The target is a SirA family protein from Micrococcales: MTVDARGLRCPIPVVRLARHVQELAPGDEVVVLASDPAAQWDIPAWARMKGHVCSAAEVTHDPWEVRFVVTVVS

The starting nanobody, numbered sequentially along the chain: QVQLVQSGGGLVQAGGSLRLSCAASVRIDSINILGWYRQAPGKQRELVADIDDEDNPYYADSGKGRFTISRDNAKNTVYLQMNRLKPEDTAVYYCHAEIYRGGIHEAWGQGTQVTVSS

Structure prediction before any mutation:
């Protein structure tokens, strides 16, 4: 499953991620794509608050974007 | 710091209804996700329902079709209307807010007991 939030300003990427995760089960993975620099901080912080596992940020350039993999835990 | 003050709850017979209220110390249109969890004795806390800042609701299966969540921005209050209550709905209900501004934050209400007797 992929949540493509590129082109969206925070907090929208986090809201989209939160809403999609509600449909998922423990062990499911979701890929998150974002292009707002605040998402680098906010996505891992959100996952930590919810008790999910979040990968390291994978940054690419031209255009700048970040990719995370979030694993649902309970 | 966001404070959530709950009201409603109490004892009701099976088949009855209750409405829970949760008033926020900030404008609720600044809260990104606002809703309720519940915890029965010996069980893990579980999501019941929430509503996002675009008024899109989500309902967990346990209350789907029986519970309705709504926001009243003018009163800074979120409501959970619980109909056709069952003894299995007996739990402490907690209001919960997620705020994604100035970092990622959450707040919890004080809890209110809902008891459904047969």
């Amino acid at each position: 499953m992929t949540v493509d939030a590129r082109g969206l300003r925070c907090p929208i990427p986090v809201v989209r991620l939160a809403r999609h995760v509600q449909e998922l089960a423990p062990g499911d993975e979701v890929v998150v794509l974002a292009s707002d620099p605040a998402a680098q901080w906010d996505i891992p912080a959100w996952a930590r608050m919810k008790g999910h596992v979040c990968s390291a940020a994978e940054v690419t350039h031209d255009p700048w974007e970040v990719r995370f993999v979030v694993t649902v835990v309970s | 710091q966001v404070q959530l003050v709950q009201s409603g709850g109490g004892l009701v017979q099976a088949g009855g209804s209750l409405r829970l209220s949760c008033a926020a110390s900030v404008r609720i249109d600044s809260i990104n996700i606002l809703g309720w969890y519940r915890q029965a004795p010996g069980k893990q806390r579980e999501l019941v329902a929430d509503i996002d800042d675009e008024d899109n609701p989500y309902y967990a299966d346990s209350g789907k079709g029986r519970f309705t969540i709504s926001r009243d921005n003018a009163k800074n209050t979120v409501y959970l209307q619980m109909n056709r209550l069952k003894p299995e709905d007996t739990a402490v209900y907690y209001c919960h807010a997620e705020i994604y501004r100035g970092g990622i934050h959450e707040a919890w209400g004080q809890g209110t007991q809902v008891t459904v007797s047969s």

None of these nanobodies has been made or assayed, so every structure and binding effect here is a prediction.

## Round 1: Asp53Phe

Asp53, in the nanobody's CDR2, only grazes target Val15. With Asp53Phe, predicted affinity falls. The new ring does rest against Val15, but the nanobody's Ile104 loses touch with target Val14, so the local gain may come at the expense of fit elsewhere. The starting design remains the template for further replacements.

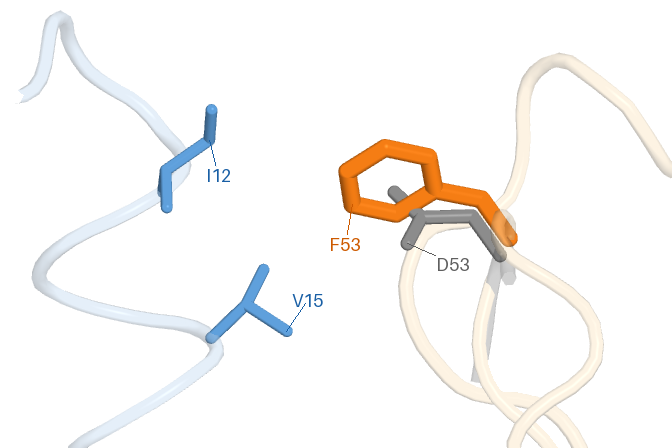
Asp53Phe near target Ile12 and Val15, with the old side chain gray, the new one orange and target residues blue. Each close-up shows one of several predicted models, with close polar atoms joined by dashes; the text counts only contacts that most of the models share.

## Round 2: Ile33Val/Asn56Tyr/Tyr100Phe

Ile33 in CDR1 brushes target Ala18 and Arg19, and Asn56 in CDR2 has a backbone hydrogen bond with Arg19. Tyr100 in CDR3 lies against target Pro11, Val14, Val15 and Trp46, also hydrogen-bonding to Trp46.

The combination is computed to be highly unfavorable, and no reliable complex emerges. Losing the Tyr100 hydroxyl could matter, but its effect cannot be separated from the other two replacements.

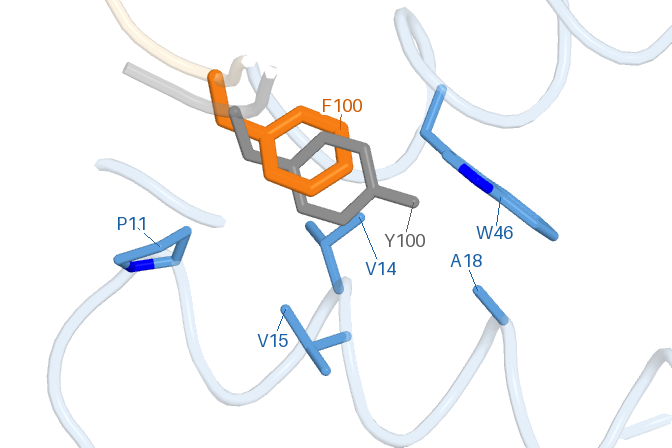
Tyr100Phe among target Pro11, Val14, Val15, Ala18 and Trp46.

## Round 3: Asp52Asn/Glu98Ile/Ile104Val

Asp52 in CDR2 forms a salt bridge with target Arg19. In CDR3, Glu98 pairs with target Lys50, hydrogen-bonds to Trp46 and touches Met49, while Ile104 covers target Val14, Asp42, Ala45, Trp46 and Met49.

This variant is expected to be a much weaker binder. The model cannot place it with confidence, plausibly because two charge pairs disappear while a well-packed side chain shrinks.

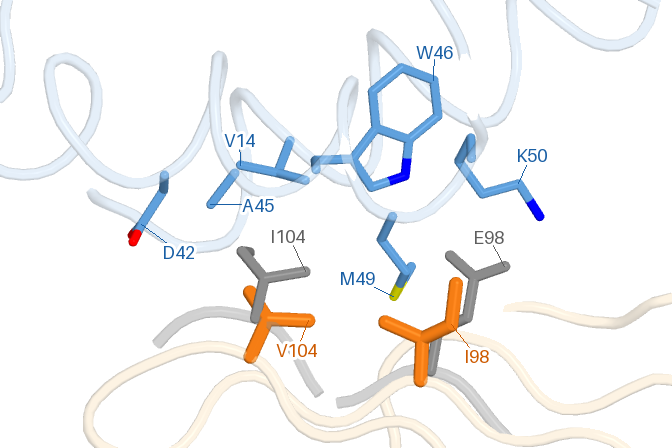
Ile104Val and Glu98Ile overlaid on the template's pose, near target Val14, Trp46, Met49 and Lys50.

## Round 4: Asn32Asp/Ile33Val/Glu98Phe

In CDR1, Asn32 rests on target Val15 and Ile33 skims Ala18 and Arg19. Glu98 engages target Trp46, Met49 and Lys50.

Predicted affinity falls steeply. The nanobody shifts, bringing Asp32 onto target Pro11, Phe98 onto Val15 and Val33 close to Ile12 and Val15. Framework Tyr37 loses its hydrogen bond to target Lys50, and Asp50 loses its bond to target Gln22. Removing the Glu98 charge may release an anchor, though the CDR1 replacements could contribute too.

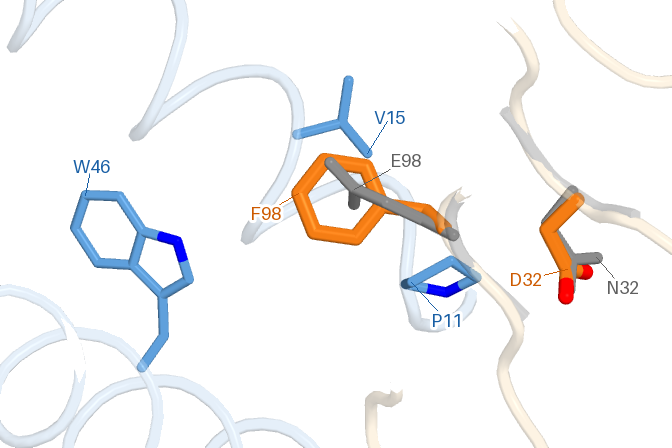
Glu98Phe and Asn32Asp with target Pro11, Val15 and Trp46, the old binder overlaid on the new pose.

## Round 5: Asn32Lys/Asp52Asn/Tyr100Ala

Asn32 touches target Val15, Asp52 pairs with target Arg19, and Tyr100 spans the patch from target Pro11 to Trp46. By the score, the variant is far inferior, and its binding mode is unresolved. Alanine cannot cover the surface that a tyrosine ring does, and asparagine cannot form a salt bridge, so either loss might be responsible.

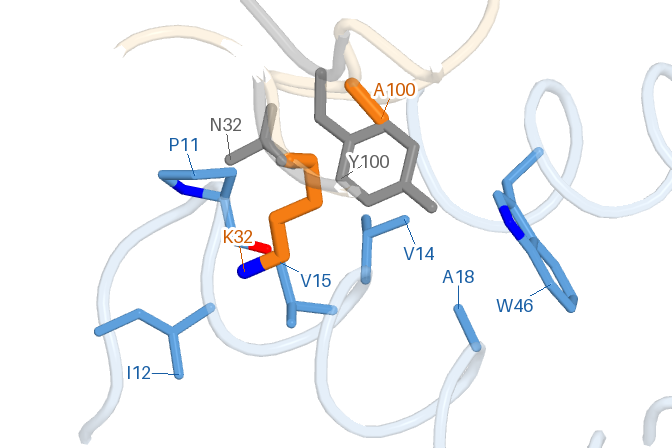
Tyr100Ala and Asn32Lys overlaid on the template's pose, near target Pro11, Val14, Val15 and Trp46.

## Round 6: Asp52Ser/Glu98Tyr/Glu106Tyr

Asp52 and Glu98 are the partners of target Arg19 and Lys50, respectively, and Glu106 in CDR3 leans on target Met49. Replacing all three is computed to be strongly unfavorable. No dependable pose is found. Stripping three carboxylates from a surface that faces basic residues probably costs more than serine and tyrosine hydroxyls can repay.

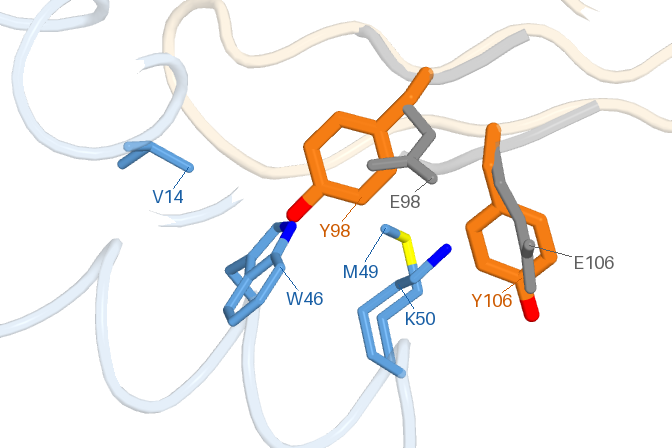
Glu98Tyr and Glu106Tyr overlaid on the template's pose, near target Trp46, Met49 and Lys50.

## Round 7: Asp50Ser/Ile51Leu/Ile104Pro

In CDR2, Asp50 has a salt bridge to target Arg19 and a hydrogen bond to Gln22, while Ile51 hardly reaches Arg19. Ile104 sits on target Val14, Asp42, Ala45, Trp46 and Met49.

Predicted affinity rises, and this variant becomes the template. Ser50 keeps the Gln22 bond without the salt bridge, Leu51 makes no consistent target contact, and Pro104 retains all of isoleucine's neighbors except Val14. The nanobody's Tyr58 gains contact with target Glu23. CDR2 may be settling more comfortably, but this round alone cannot say which replacement helps.

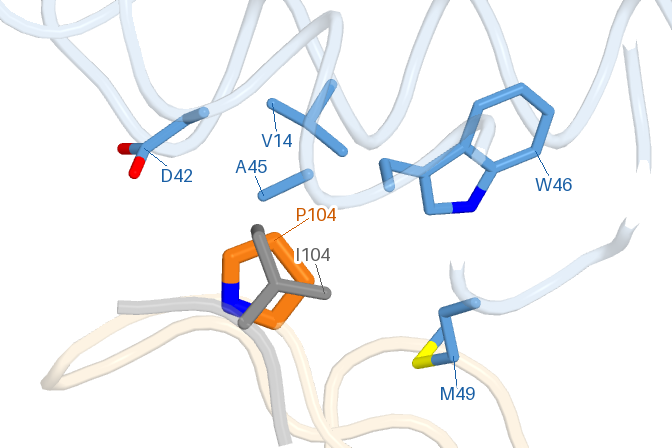
Ile104Pro against target Val14, Asp42, Ala45, Trp46 and Met49.

## Round 8: Pro104Leu

Pro104 nestles against target Asp42, Ala45, Trp46 and Met49. The leucine variant is expected to bind far more weakly. Leu104 reaches only Met49, Glu98 loses its hold on target Trp46 and Met49, and Tyr58 loses its hydrogen bond to the target Gln22 backbone. Shape is the likely issue: leucine branches farther from the backbone than isoleucine and lacks proline's compactness.

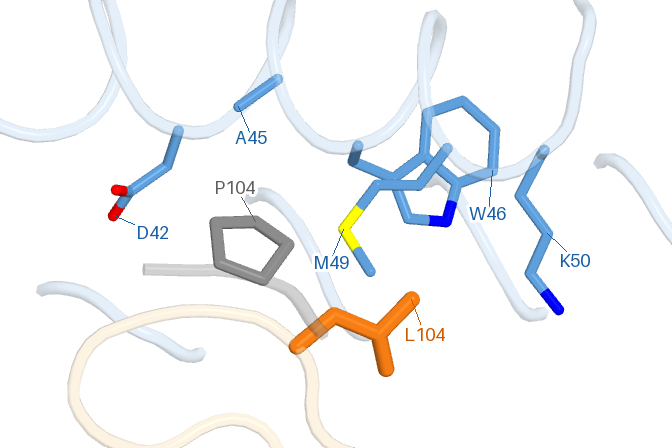
Pro104Leu beside target Asp42, Ala45, Trp46, Met49 and Lys50.

## Round 9: Asn32Gln/Ser50Asn/Tyr100Asp

Asn32 contacts target Val15, Ser50 hydrogen-bonds to target Gln22, and Tyr100 covers target Pro11, Val14, Val15 and Trp46. The result is a large fall in predicted affinity, with no trustworthy pose. A small charged aspartate seems poorly suited to the nonpolar patch under Tyr100, although it is not tried alone.

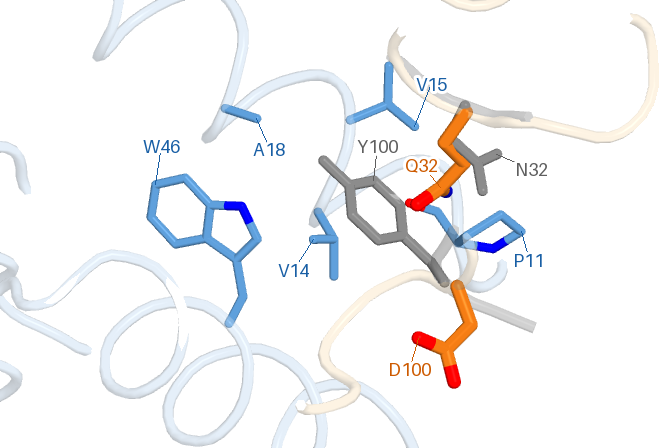
Tyr100Asp and Asn32Gln overlaid on the template's pose, near target Pro11, Val14, Val15 and Trp46.

## Round 10: Asp52Tyr

Asp52 both lies against target Arg19 and pairs with its charge. Tyrosine here is computed to be very unfavorable. The ring still touches Arg19, but the salt bridge is gone and Tyr58 lets go of target Gln22. A new salt bridge from Glu106 to target Lys50 does not compensate. Simple contact with the arginine appears to be insufficient.

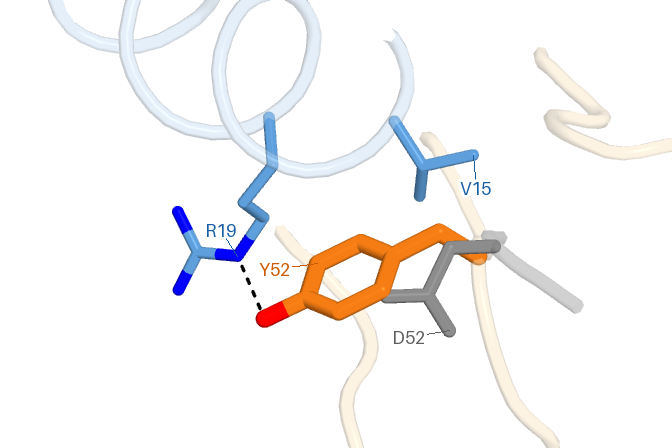
Asp52Tyr next to target Val15 and Arg19.

## Round 11: Asp52Tyr/Pro104Ile/Glu106Asn

Asp52 pairs with target Arg19, Pro104 contacts target Asp42, Ala45, Trp46 and Met49, and Glu106 also touches Met49. This combination is much inferior to the template by the score.

Tyr52 lies on Arg19 and Gln22, Ile104 and Asn106 keep their predecessors' contacts, and Asn32 comes off target Val15. Since Asp52Tyr does heavy damage alone, it could account for the result and mask what the other two do.

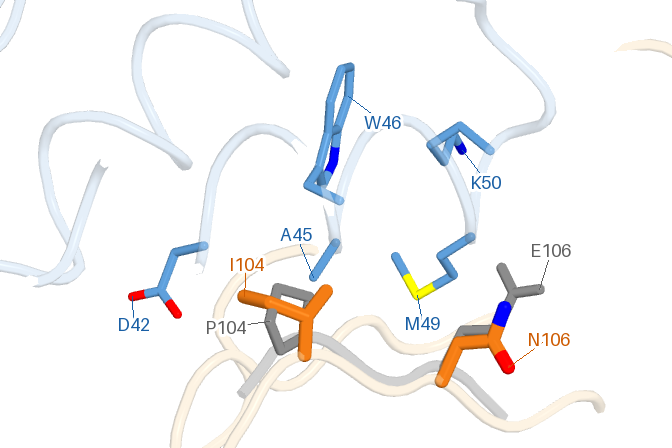
Pro104Ile and Glu106Asn near target Asp42, Ala45, Trp46, Met49 and Lys50.

## Round 12: Ile33Tyr

In the current template, Ile33 sits against target Arg19. Predicted affinity falls sharply with tyrosine in its place, and the complex can no longer be modelled reliably. There may be too little room for a ring between CDR1 and the target helix, but without a pose that remains a guess.

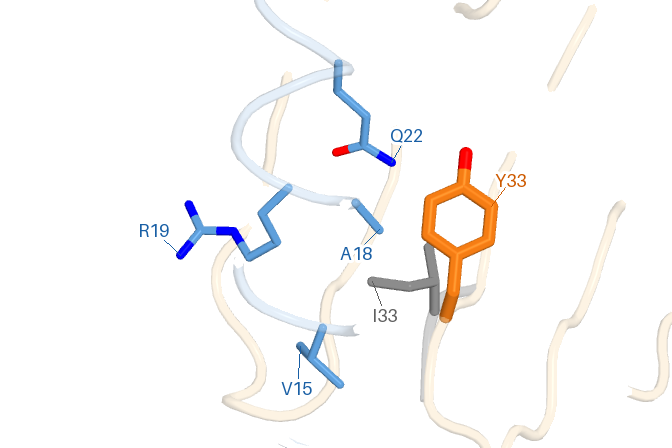
Ile33Tyr overlaid on the template's pose, near target Val15, Ala18, Arg19 and Gln22.

## Round 13: Tyr58Gln/Pro104Ile/Glu106Asn

Tyr58 in CDR2 lies along target Gln22 and Glu23 and hydrogen-bonds to the Gln22 backbone. Pro104 occupies the site around target Trp46, and Glu106 touches target Met49.

A much weaker binder is expected from this set. Gln58 hydrogen-bonds to Glu23 and the Arg19 backbone, Ile104 adds target Val14 to proline's contacts, and Asn106 stays on Met49. The new hydrogen bonds may be a poor trade for tyrosine's broad ring, though the lost charge at 106 could also count.

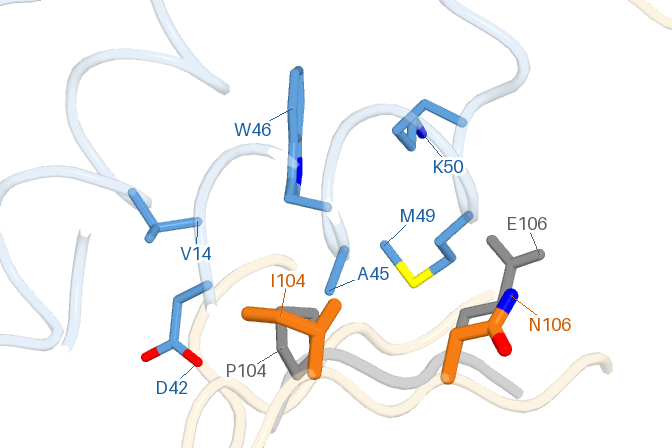
Pro104Ile and Glu106Asn with target Val14, Asp42, Ala45, Trp46, Met49 and Lys50.

## Round 14: Asn32Ile/Asp52His/Asn56Asp

Asn32 rests on target Val15, Asp52 pairs with target Arg19, and Asn56 now only grazes that arginine. Together the replacements are computed to be unfavorable.

Ile32 moves to target Val14, His52 touches Arg19, and Asp56 takes over the salt bridge. The nanobody's Glu54 also pairs with target Arg16, and Tyr100 exchanges target Val14 for Asp42, while Tyr58 loses target Gln22. The relocated charge may partly stand in for Asp52 without holding CDR2 in the same position.

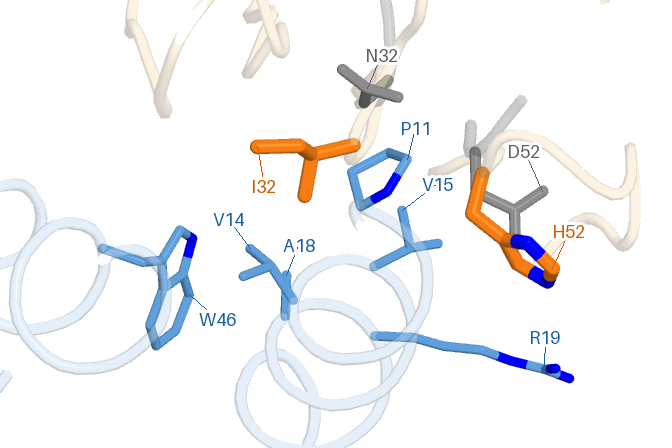
Asn32Ile and Asp52His near target Val14, Val15, Ala18 and Arg19.

## Round 15: Ser50Asp

Ser50 hydrogen-bonds to target Gln22, and this replacement restores the starting residue. Predicted affinity falls. Asp50 keeps that bond and regains its salt bridge to target Arg19, yet Tyr58 loses contact with target Glu23.

This isolates serine as the preferred residue of the two. With Asp52 already serving Arg19, a second carboxylate may not repay the cost of shedding its water, and it may disturb Tyr58.

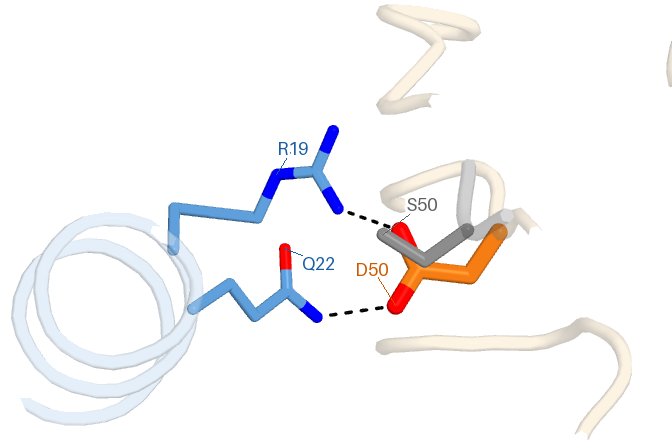
Ser50Asp beside target Arg19 and Gln22.

## Round 16: Ile33Val/Asn56Asp/Pro104Leu

Ile33 contacts target Arg19, Asn56 lightly brushes it, and Pro104 lies against target Asp42, Ala45, Trp46 and Met49. The variant is far inferior by the score and has no convincing bound arrangement. Pro104Leu is already very costly alone, so little can be learned here about the other two replacements.

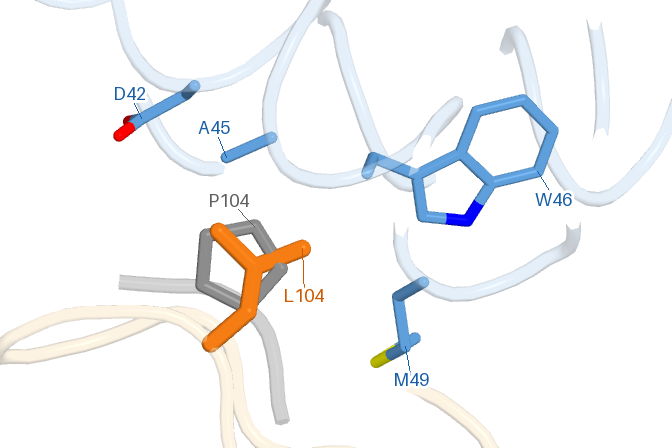
Pro104Leu near target Asp42, Ala45, Trp46 and Met49.

## Round 17: Asp52Asn

Asp52, the partner of target Arg19, is exchanged for an amide of nearly the same size. This is computed to be severely unfavorable, leaving the pose uncertain. Because shape hardly changes, the missing negative charge is the most likely cause. It could also have been enough to undermine rounds 3 and 5.

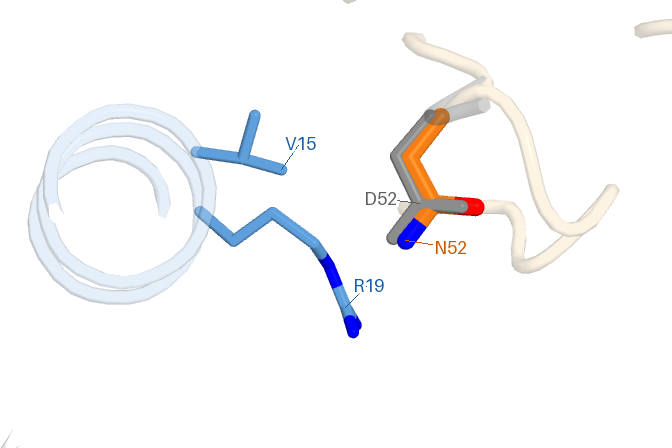
Asp52Asn overlaid on the template's pose, near target Val15 and Arg19.

## Round 18: Asp52Glu

Here the carboxylate that pairs with target Arg19 is extended by one carbon. The variant is expected to be a weaker binder, though the penalty is smaller than with asparagine or tyrosine.

Glu52 touches target Val15 and Arg19 but forms no salt bridge. Tyr58 slides from target Gln22 to Arg19, and Glu106 pairs with target Lys50. Position 52 apparently needs aspartate's short reach as well as its charge.

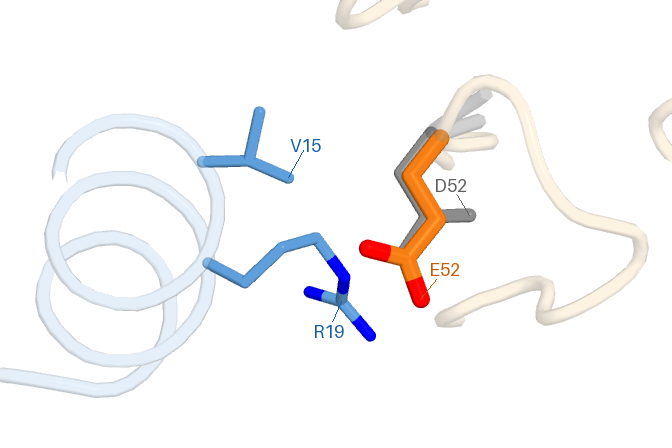
Asp52Glu beside target Val15 and Arg19.

## Round 19: Pro104Ile

Pro104 contacts target Asp42, Ala45, Trp46 and Met49, and the starting isoleucine now returns with no accompanying replacement. Predicted affinity rises, making this the new template.

Ile104 keeps those contacts and reaches target Val14 again, probably filling the site more completely. Proline therefore seems to have been carried along by the CDR2 changes in round 7, and the losses in rounds 11 and 13 likely came from isoleucine's companions.

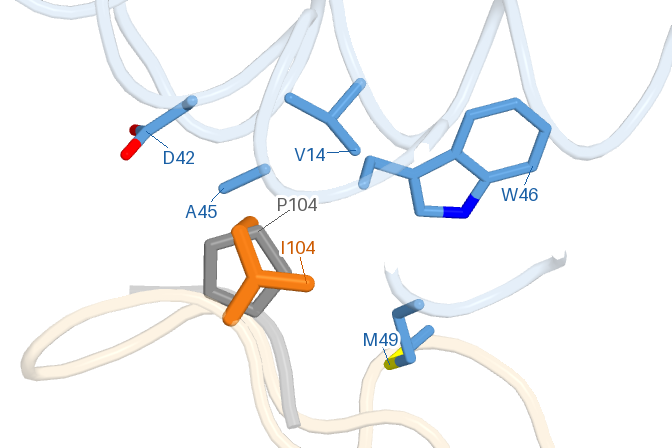
Pro104Ile against target Val14, Asp42, Ala45, Trp46 and Met49.

## The resulting design

The best design overall is the round 19 variant, which differs from the start only by Asp50Ser/Ile51Leu. It is superior to the start by the score, and its interface is modelled with confidence.

Its sequence: QVQLVQSGGGLVQAGGSLRLSCAASVRIDSINILGWYRQAPGKQRELVASLDDEDNPYYADSGKGRFTISRDNAKNTVYLQMNRLKPEDTAVYYCHAEIYRGGIHEAWGQGTQVTVSS

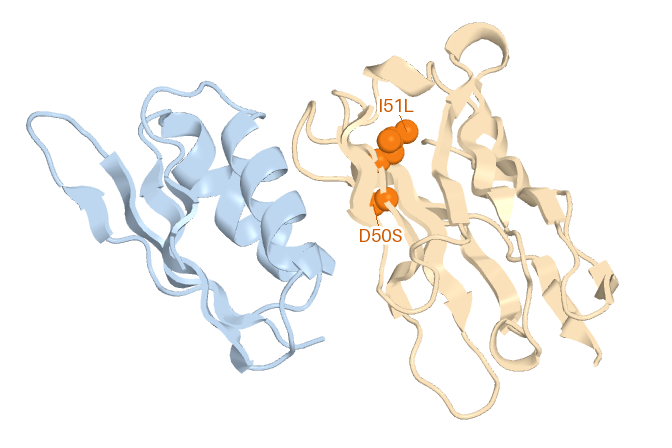
The final complex, with the target pale blue, the nanobody pale orange and the side chains that differ from the start as orange spheres.

## What this target wants from a binder

Along the target helix bearing Arg19, Gln22 and Glu23, the predictions favor a precisely placed aspartate at nanobody position 52 and a small, neutral serine at 50. Leu51 accompanies the improvement but is never assessed alone. Tyr58 and Ile33 are best kept against this helix, and Tyr58 loses its grip on Gln22 in several unfavorable variants.

On the largely nonpolar surface around target Trp46, the predictions favor isoleucine at nanobody position 104, with proline second and leucine far behind. They also support keeping the Tyr100 ring over target Pro11, Val14 and Val15, and the acidic Glu98 alongside Tyr37 at target Lys50, although positions 98 and 100 are only changed in combinations.

The replacements to avoid, by these predictions, are those that neutralize or lengthen Asp52, put an acid back at 50, or add tyrosine at 33 or phenylalanine at 53. An extra salt bridge or hydrophobic contact is no guarantee of higher predicted affinity, especially when existing contacts are lost along the way.